# An antibody Fv against a DUF6984 family protein

A tryptophan on a strand marks the site on this target, a DUF6984 family protein from Acaryochloris. The surface also offers other hydrophobic side chains, acidic residues and loops.

Target sequence: MRPPTELELPILEYLFTMAGLKQIPCSLRLKSMNDGEMGSLLFENLDRIDRRLGETVAQCYFEDSDGTLVSATLNLDQHGALFELDMWKADFSKLQRWPLKEEIRTLP

Starting design: VH: QVQLQQSAAELARPGASVKMSCKASGYTSTRALIHWIKQRPGQGLEWIGYIFPELDHKEYNQKFRDKTTLTADKSSSTAYMQLSSLTSEDSAVYYCARVEATRERKEYWGQGTLVTVSA VL: QAVVTQESALTTSPGETVTLTCRSSTGAVTKSNGPNWVQEKPDHLFTGLIGGTSNRIPGVPARFSGSLIGDKAALTITGAQTEDEAIYFCALTIDGDRVFGGGTKLTVL

Backbone model:
Amino acid sequence: MRPPTELELPILEYLFTMAGLKQIPCSLRLKSMNDGEMGSLLFENLDRIDRRLGETVAQCYFEDSDGTLVSATLNLDQHGALFELDMWKADFSKLQRWPLKEEIRTLP
Amino acid sequence: QVQLQQSAAELARPGASVKMSCKASGYTSTRALIHWIKQRPGQGLEWIGYIFPELDHKEYNQKFRDKTTLTADKSSSTAYMQLSSLTSEDSAVYYCARVEATRERKEYWGQGTLVTVSA
Amino acid sequence: QAVVTQESALTTSPGETVTLTCRSSTGAVTKSNGPNWVQEKPDHLFTGLIGGTSNRIPGVPARFSGSLIGDKAALTITGAQTEDEAIYFCALTIDGDRVFGGGTKLTVL
Repeated sequence: MRPPTELELPILEYLFTMAGLKQIPCSLRLKSMNDGEMGSLLFENLDRIDRRLGETVAQCYFEDSDGTLVSATLNLDQHGALFELDMWKADFSKLQRWPLKEEIRTLP
Repeated sequence: QVQLQQSAAELARPGASVKMSCKASGYTSTRALIHWIKQRPGQGLEWIGYIFPELDHKEYNQKFRDKTTLTADKSSSTAYMQLSSLTSEDSAVYYCARVEATRERKEYWGQGTLVTVSA
Repeated sequence: QAVVTQESALTTSPGETVTLTCRSSTGAVTKSNGPNWVQEKPDHLFTGLIGGTSNRIPGVPARFSGSLIGDKAALTITGAQTEDEAIYFCALTIDGDRVFGGGTKLTVL
């Protein structure tokens, strides 16, 4: 578990704002998921050891530097705690570049 | 239960165009790509391309880029594929497949549309 | 041109464990190739089995599992049933293209 990188912060801040969540706490810890390096992140919760996917609270899209569509989805666990960032790239290849806020889109 | 219903078989002449449809139902709010796949007897499966209807984002196999046009109608949950300038090589069964836009990549197939091109 | 290679045919018996493999001409298969497995039964009935390497699609029997074994994607049927007689395709994403293998005809005798 580690703090978010500076490259991860723009999309996390974007999604936290969309979800109506507080600012990203400096104590936030996460790790990269083994998803083929698409960039999915699992958020730490020291109080819970049996966590599963619950509610989706925000979603956005961007194009990777290779032009491939990427979606980013912020999910809570079944208890309503911050759970994961699901990064999905349409060709499943490695994420080449984390987006800047101005590169991020939402659906209407 | 996710279901994809494809349009009826097409009989066409060389040089004509056909447009087929793929209507998806029974899925949750999860977004997905609609892929199109060609199957000729003895030729296996060939990927044609996909459309992401929510953003009208498309990718084509280069082999089919000049042959096919992918479109979608979000309000009816229907994707379309048009084949142009038909030849006998286009005679095949064409499938749509809904591949969820999540890392789990759950995939559901339609029943196929037979296209027969004859003089 | 990337080629995805599968066994052309395999024979097994009811109750046996069988493993089908899927290899890429461009290198080792990884999660970044997003291996999916689909089943074809007569007449042209395609059913998704496994998504994204190992994720069983809802409604698929638990005897089907997906994994990476060495440099290949693998579909394992643990305790094969007679109704598992079918053609099995893998699909990989390679350089932005989705590439299907030639399919494995599984016979269950």

Every structure and binding effect described here is inferred by computation, and none is measured. Binder residues carry VH or VL and are numbered sequentially along each chain; unmarked residues belong to the target. Each candidate is built on the running best, initially the starting design, and compared with it.

## VH L33G and F52H

Is this pair expected to keep, gain or lose binding? It is likely to lose a great deal.

VH Leu33 in CDR-H1 rests against Trp88, and VH Phe52 in CDR-H2 against Tyr61 and Leu69. With glycine and the more polar histidine, the binder cannot be placed reliably. Lost hydrophobic contact is a plausible cause, though neither replacement can be blamed alone.

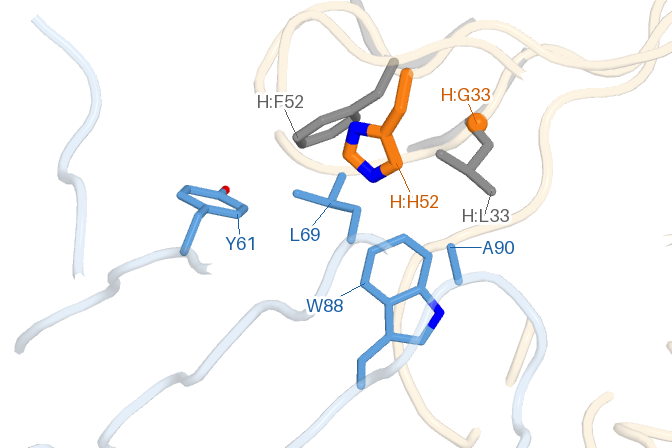
VH L33G and F52H laid onto the earlier pose near Tyr61, Leu69 and Trp88, with old side chains gray, new ones orange and target residues blue. Throughout, dashed lines are the polar contacts of just the one model drawn; only those that persist from model to model count as bonds in the text.

## VH R103L

Does VH R103L hurt or help binding? It is predicted to hurt badly.

VH Arg103 in CDR-H3 forms salt bridges with Glu84 and Asp86 and lies against Met33. Leucine is hydrophobic but has no charge to offer the acids, which may be why no dependable complex emerges.

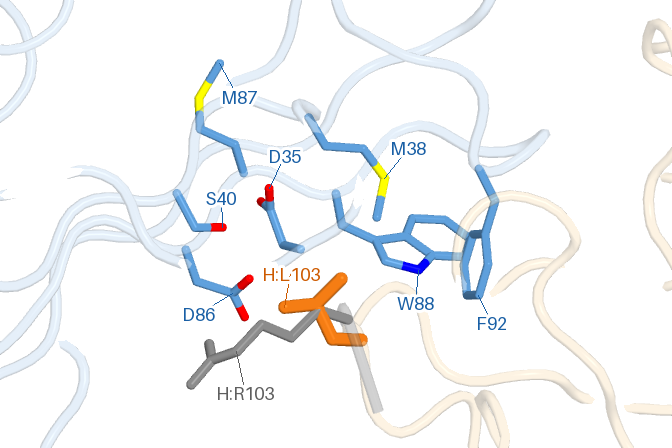
VH R103L with target Asp35, Met38, Asp86 and Trp88.

## VH Y50K

Does VH Y50K improve or worsen binding? It worsens predicted binding greatly.

VH Tyr50 in CDR-H2 sits against Ala90. A flexible, charged lysine is presumably a poor substitute for the ring, but the candidate's placement is too uncertain to reveal new contacts.

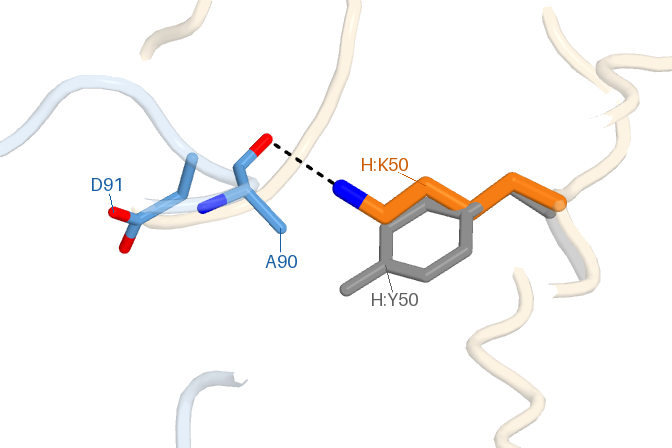
VH Y50K with target Ala90 and Asp91.

## VH R103Y

Would you expect VH R103Y to help the binder engage? No, it should hinder engagement severely.

Tyrosine is large and can donate a hydrogen bond, yet cannot reproduce arginine's salt bridges to Glu84 and Asp86. The binder finds no convincing position, suggesting that bulk is not enough.

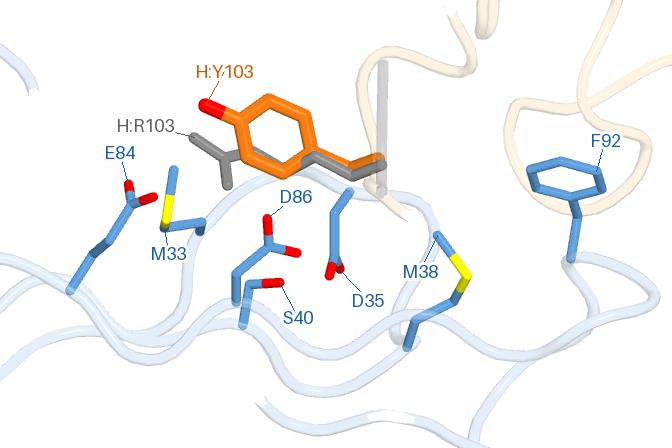
VH R103Y with target Met33, Glu84 and Asp86.

## VH R103Q

Does VH R103Q impair binding? Yes, modelled binding is heavily impaired.

Glutamine retains some of arginine's reach and polarity, but is neutral. Again the complex is unresolved, so polarity alone appears insufficient beside Glu84 and Asp86.

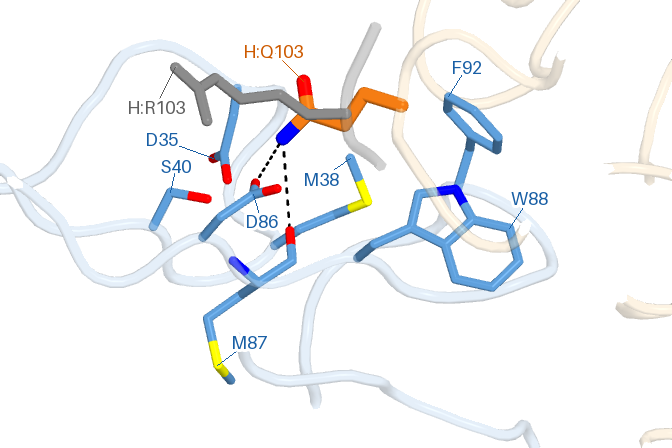
VH R103Q with target Asp35, Ser40 and Asp86.

## VH R103N

Should VH R103N keep, gain or lose binding? A large loss is likely.

Asparagine is shorter still and also yields no trustworthy placement. All four substitutes lack the positive charge that pairs with Glu84 and Asp86, the simplest explanation for their shared outcome.

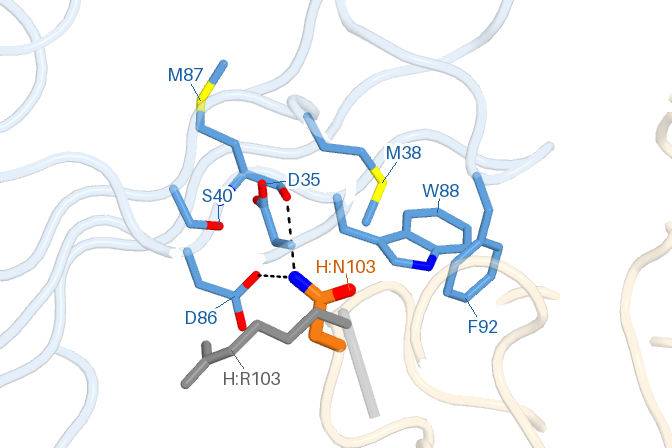
VH R103N with target Asp35, Met38 and Asp86.

## VH T102N and VL T93R

Do these replacements hurt or help? Together they are predicted to hurt binding severely.

VH Thr102 in CDR-H3 only grazes Asp86, Trp88 and Phe92, while VL Thr93 in CDR-L3 leans on Asp91. Arginine near an aspartate sounds attractive, but no reliable arrangement results. Crowding is possible, and the two effects cannot be separated.

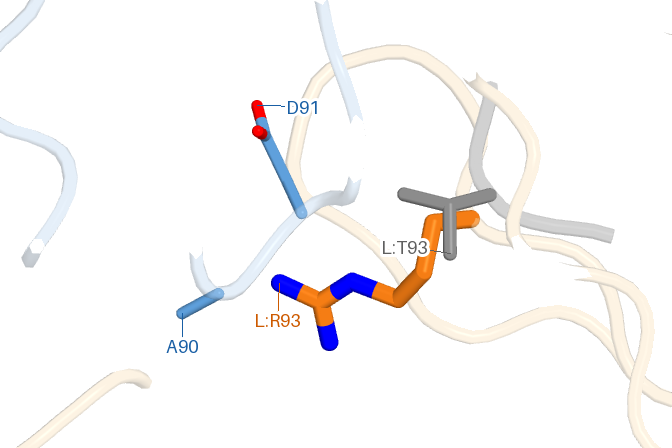
VL T93R with target Ala90 and Asp91.

## VH A101M

Does VH A101M improve or worsen binding? Neither; the prediction looks about neutral.

VH Ala101 in CDR-H3 contacts Trp88. Methionine also reaches Tyr61, Leu69 and Ser71, and VH Arg31 gains hydrogen bonds to Gln59 and Thr73. However, packing is lost between VH Arg103 and Met33 and between VL Lys31 and Asn34. These changes may cancel, and the starting design remains the running best.

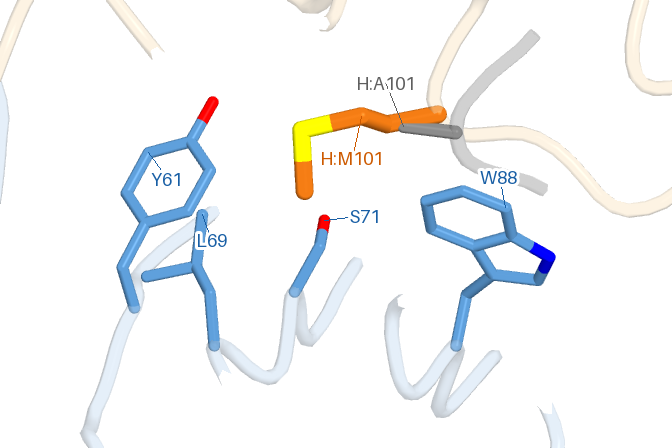
VH A101M with target Tyr61, Leu69, Ser71 and Trp88.

## VH H57Y and T102S

Would you expect this pair to help engagement? Yes, it should help.

VH His57 in CDR-H2 rests on Leu69; tyrosine preserves that contact and adds a hydrogen bond to the Leu69 backbone. VH Ser102 skims the same residues as threonine, and VH Arg103 gains contact with Asp35. The longer aromatic side chain reaching a strand backbone is an appealing explanation, but this candidate does not isolate it. Both replacements are carried forward.

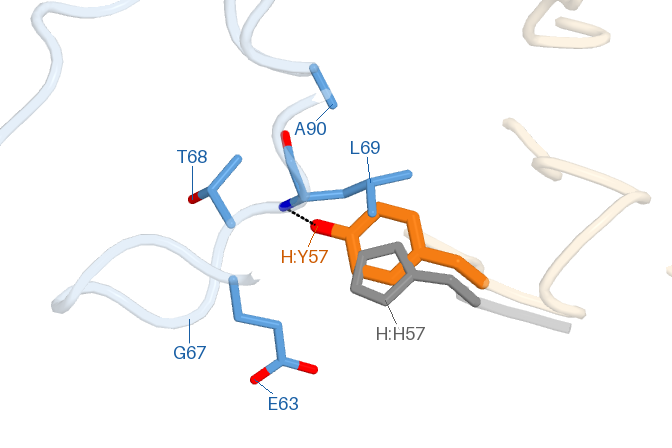
VH H57Y with target Gly67, Thr68 and Leu69.

## VL S32T

Does VL S32T impair binding? Yes, predicted binding is impaired.

VL Ser32 in CDR-L1 hydrogen-bonds to the backbone of Gly36, in a target loop. Threonine merely presses against Gly36, and VH Arg103 loses its Asp35 contact. The extra methyl group may turn the hydroxyl away from its partner. Serine stays.

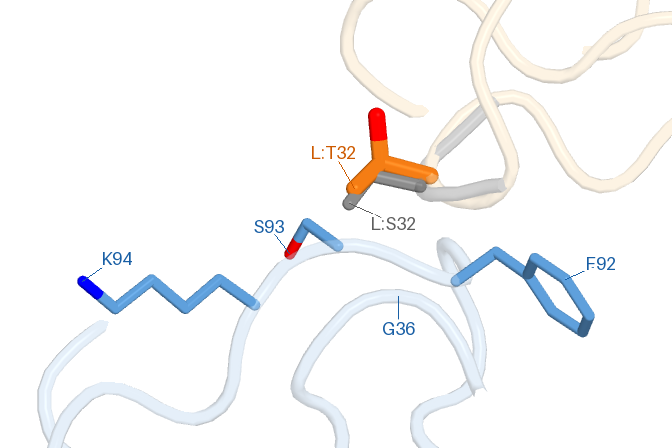
VL S32T with target Gly36 and Phe92.

## VH Y50V

Is VH Y50V expected to keep, gain or lose binding? It is likely to lose substantially.

In the running best, VH Tyr50 only brushes Ala90, and valine makes no lasting target contact. VH Leu33 picks up Ala90, while VH Arg31 leaves Leu107. These contacts hardly explain so large a loss. Since lysine also fares badly, the ring may support the binder's own shape.

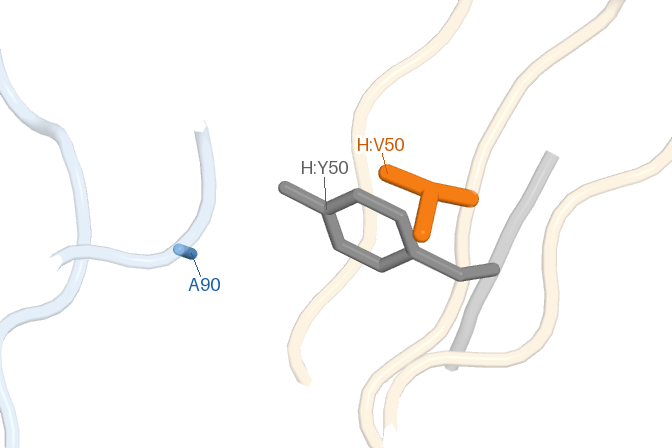
VH Y50V with target Ala90.

## VH F52I

Does VH F52I hurt or help? It hurts computed binding sharply.

Phenylalanine lies against Tyr61 and Leu69, whereas isoleucine meets Trp88 and Ala90 as the binder shifts. VH Arg31 gains a salt bridge to Asp86, but it, VH Glu54 and VH Leu55 all lose Leu107. The flat ring seems to set the binder's position in a way that a branched side chain cannot.

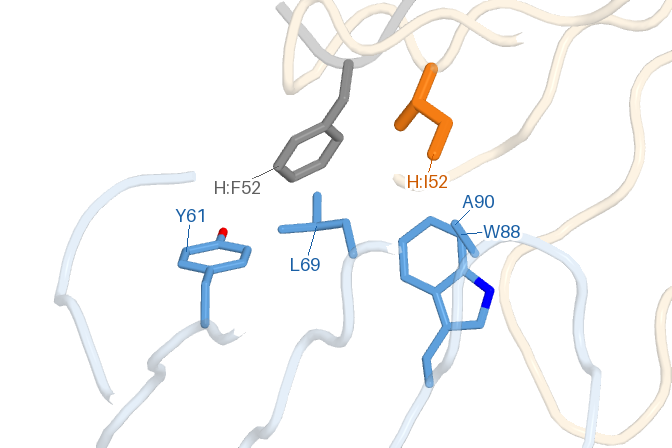
VH F52I with target Tyr61, Leu69, Trp88 and Ala90.

## VH F52L and E54S

Does this CDR-H2 pair improve or worsen binding? It is predicted to worsen it greatly.

VH Leu52 gives up the packing against Tyr61 and Leu69, scarcely reaching Leu69 and Trp88. VH Ser54 trades glutamate's Leu107 contact for a faint one with Pro108, and VH Arg103 loses its salt bridge to Asp86. This fits a need for phenylalanine, although either replacement could contribute.

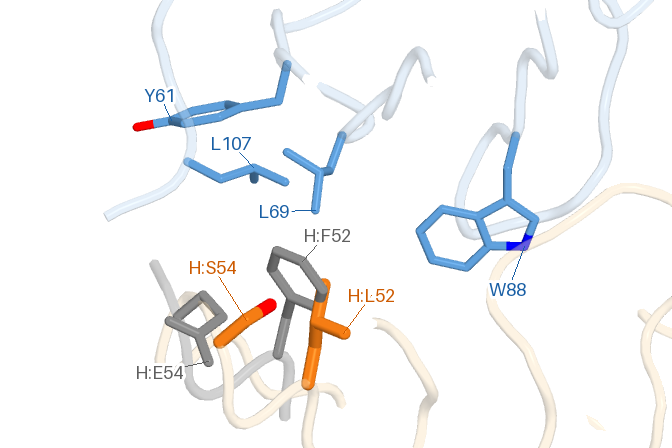
VH F52L and E54S with target Tyr61, Leu69, Trp88 and Leu107.

## VL G34Q

Would you expect VL G34Q to aid engagement? Yes, it is predicted to help.

VL Gly34 in CDR-L1 hardly reaches Phe92. Glutamine lies against that ring and hydrogen-bonds to the Asp35 backbone, apparently filling a space between two target loops. VH Val99 also gains Phe92, and VH Leu33 and VH Tyr50 settle against Ala90. VH Arg31 loses Leu107, and VL Lys31 loses its bond to the Asn34 backbone. This candidate becomes the running best.

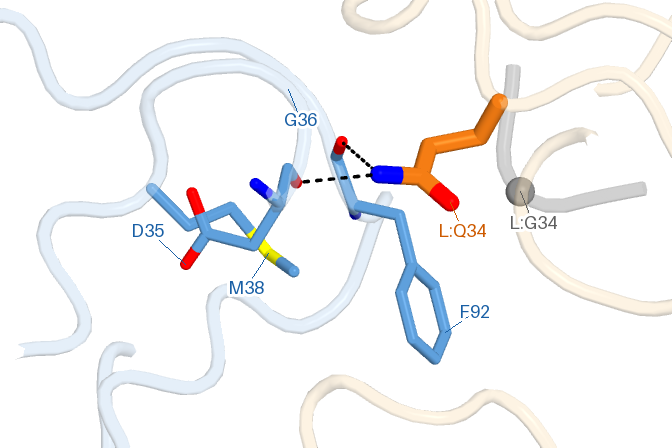
VL G34Q with target Asp35, Gly36 and Phe92.

## VH Y57S

Does VH Y57S impair binding? Yes, a severe impairment is expected.

Serine loses both tyrosine's packing and its backbone hydrogen bond at Leu69, leaving only a glancing contact. Its hydroxyl probably sits on too short a side chain to do the same job.

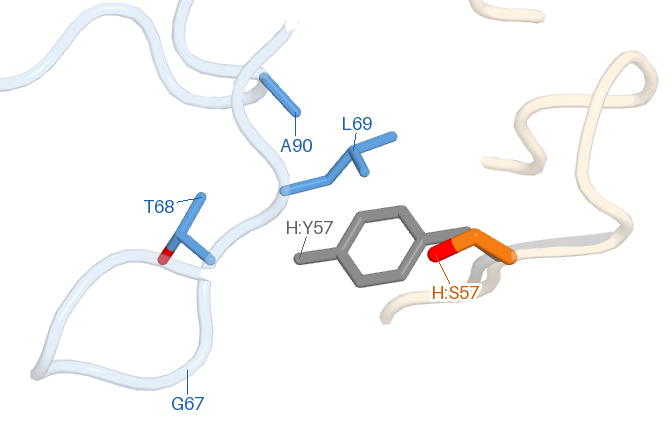
VH Y57S with target Gly67, Thr68 and Leu69.

## VL K31T

Should VL K31T keep, gain or lose binding? It is likely to gain.

VL Lys31 in CDR-L1 touches Asn34 and hydrogen-bonds to it, while threonine only skims Asn34 and Gly36. The contacts do not explain the gain; perhaps restraining and desolvating a long lysine costs more than it returns. The replacement is carried forward.

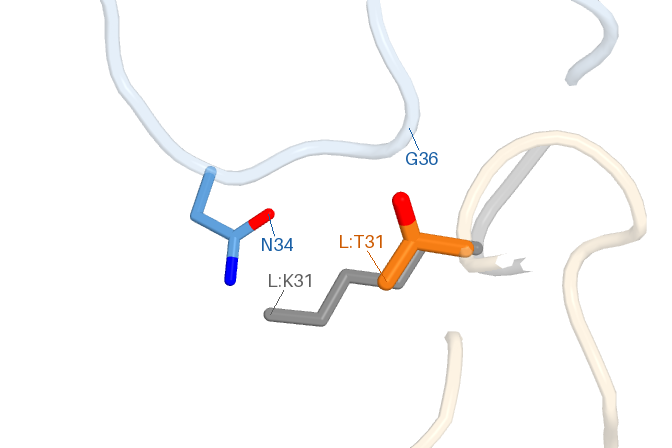
VL K31T with target Asn34 and Gly36.

## VH Y57H and A101M

Does this combination hurt or help? It hurts predicted binding badly.

VH His57 still touches Leu69 and adds Glu63, but its backbone hydrogen bond goes to Gly67 instead of Leu69. VH Met101 extends beyond Trp88 to Leu69 and Ser71. Despite gains elsewhere, including a bond from VH Tyr50 to the Leu69 backbone, VH Leu33 and VH Phe52 lose Trp88, and VH Leu55 loses Leu69. Methionine's earlier neutrality casts suspicion on removing tyrosine, although the replacements may interact.

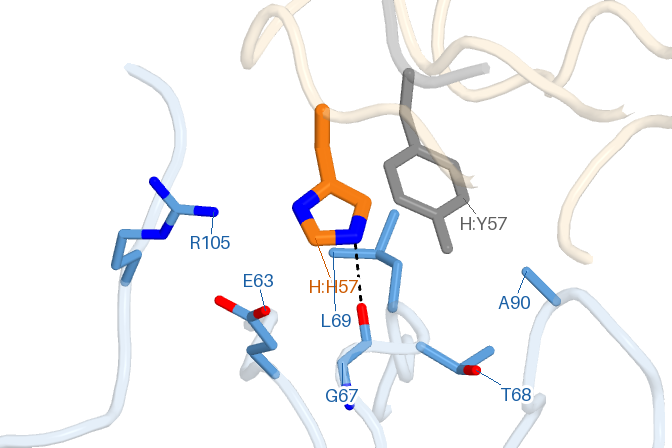
VH Y57H with target Glu63, Gly67 and Leu69.

## VH L33V

Does VH L33V improve or worsen binding? Neither; modelled binding is about the same.

Valine keeps leucine's Trp88 contact but loses Ala90. VH Tyr50 gains packing and a backbone hydrogen bond at Asp91, while VH Arg103 loses its Asp35 contact and Asp86 salt bridge. A smaller hydrophobic residue seems tolerable, but the running best keeps leucine.

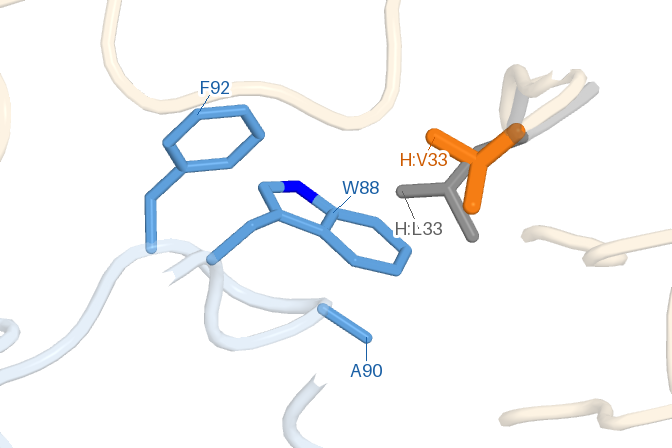
VH L33V with target Trp88, Ala90 and Phe92.

## The resulting design

The best design overall carries VH H57Y and T102S with VL K31T and G34Q. It is predicted to bind far better than the start, with a confidently modelled interface.

Final design: VH: QVQLQQSAAELARPGASVKMSCKASGYTSTRALIHWIKQRPGQGLEWIGYIFPELDYKEYNQKFRDKTTLTADKSSSTAYMQLSSLTSEDSAVYYCARVEASRERKEYWGQGTLVTVSA VL: QAVVTQESALTTSPGETVTLTCRSSTGAVTTSNQPNWVQEKPDHLFTGLIGGTSNRIPGVPARFSGSLIGDKAALTITGAQTEDEAIYFCALTIDGDRVFGGGTKLTVL

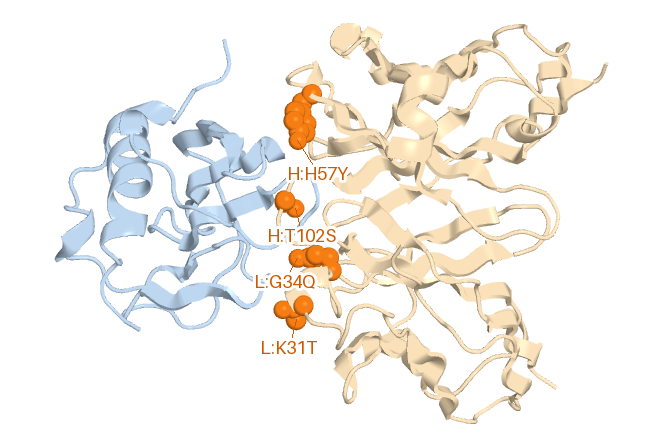
The whole final complex, with the target pale blue, the binder pale orange and side chains that differ from the start as orange spheres.

## What this target wants from a binder

The predictions favor arginine at VH 103, facing Glu84 and Asp86, and hydrophobic cover for Tyr61, Leu69 and Trp88. That cover includes phenylalanine at VH 52, leucine or valine at VH 33, and tyrosine at VH 57, which also bonds to the target backbone. Alanine suffices at VH 101, and tyrosine is preferred at VH 50 despite its modest contact.

Along the target loops, they favor serine at VL 32 and glutamine at VL 34 for backbone hydrogen bonds, the latter also covering Phe92, and threonine over lysine at VL 31.

They disfavor neutral residues at VH 103, removing the rings at VH 50, 52 or 57, and adding a methyl branch at VL 32. Extra contacts alone do not ensure better predicted binding, especially when existing ones are lost in exchange.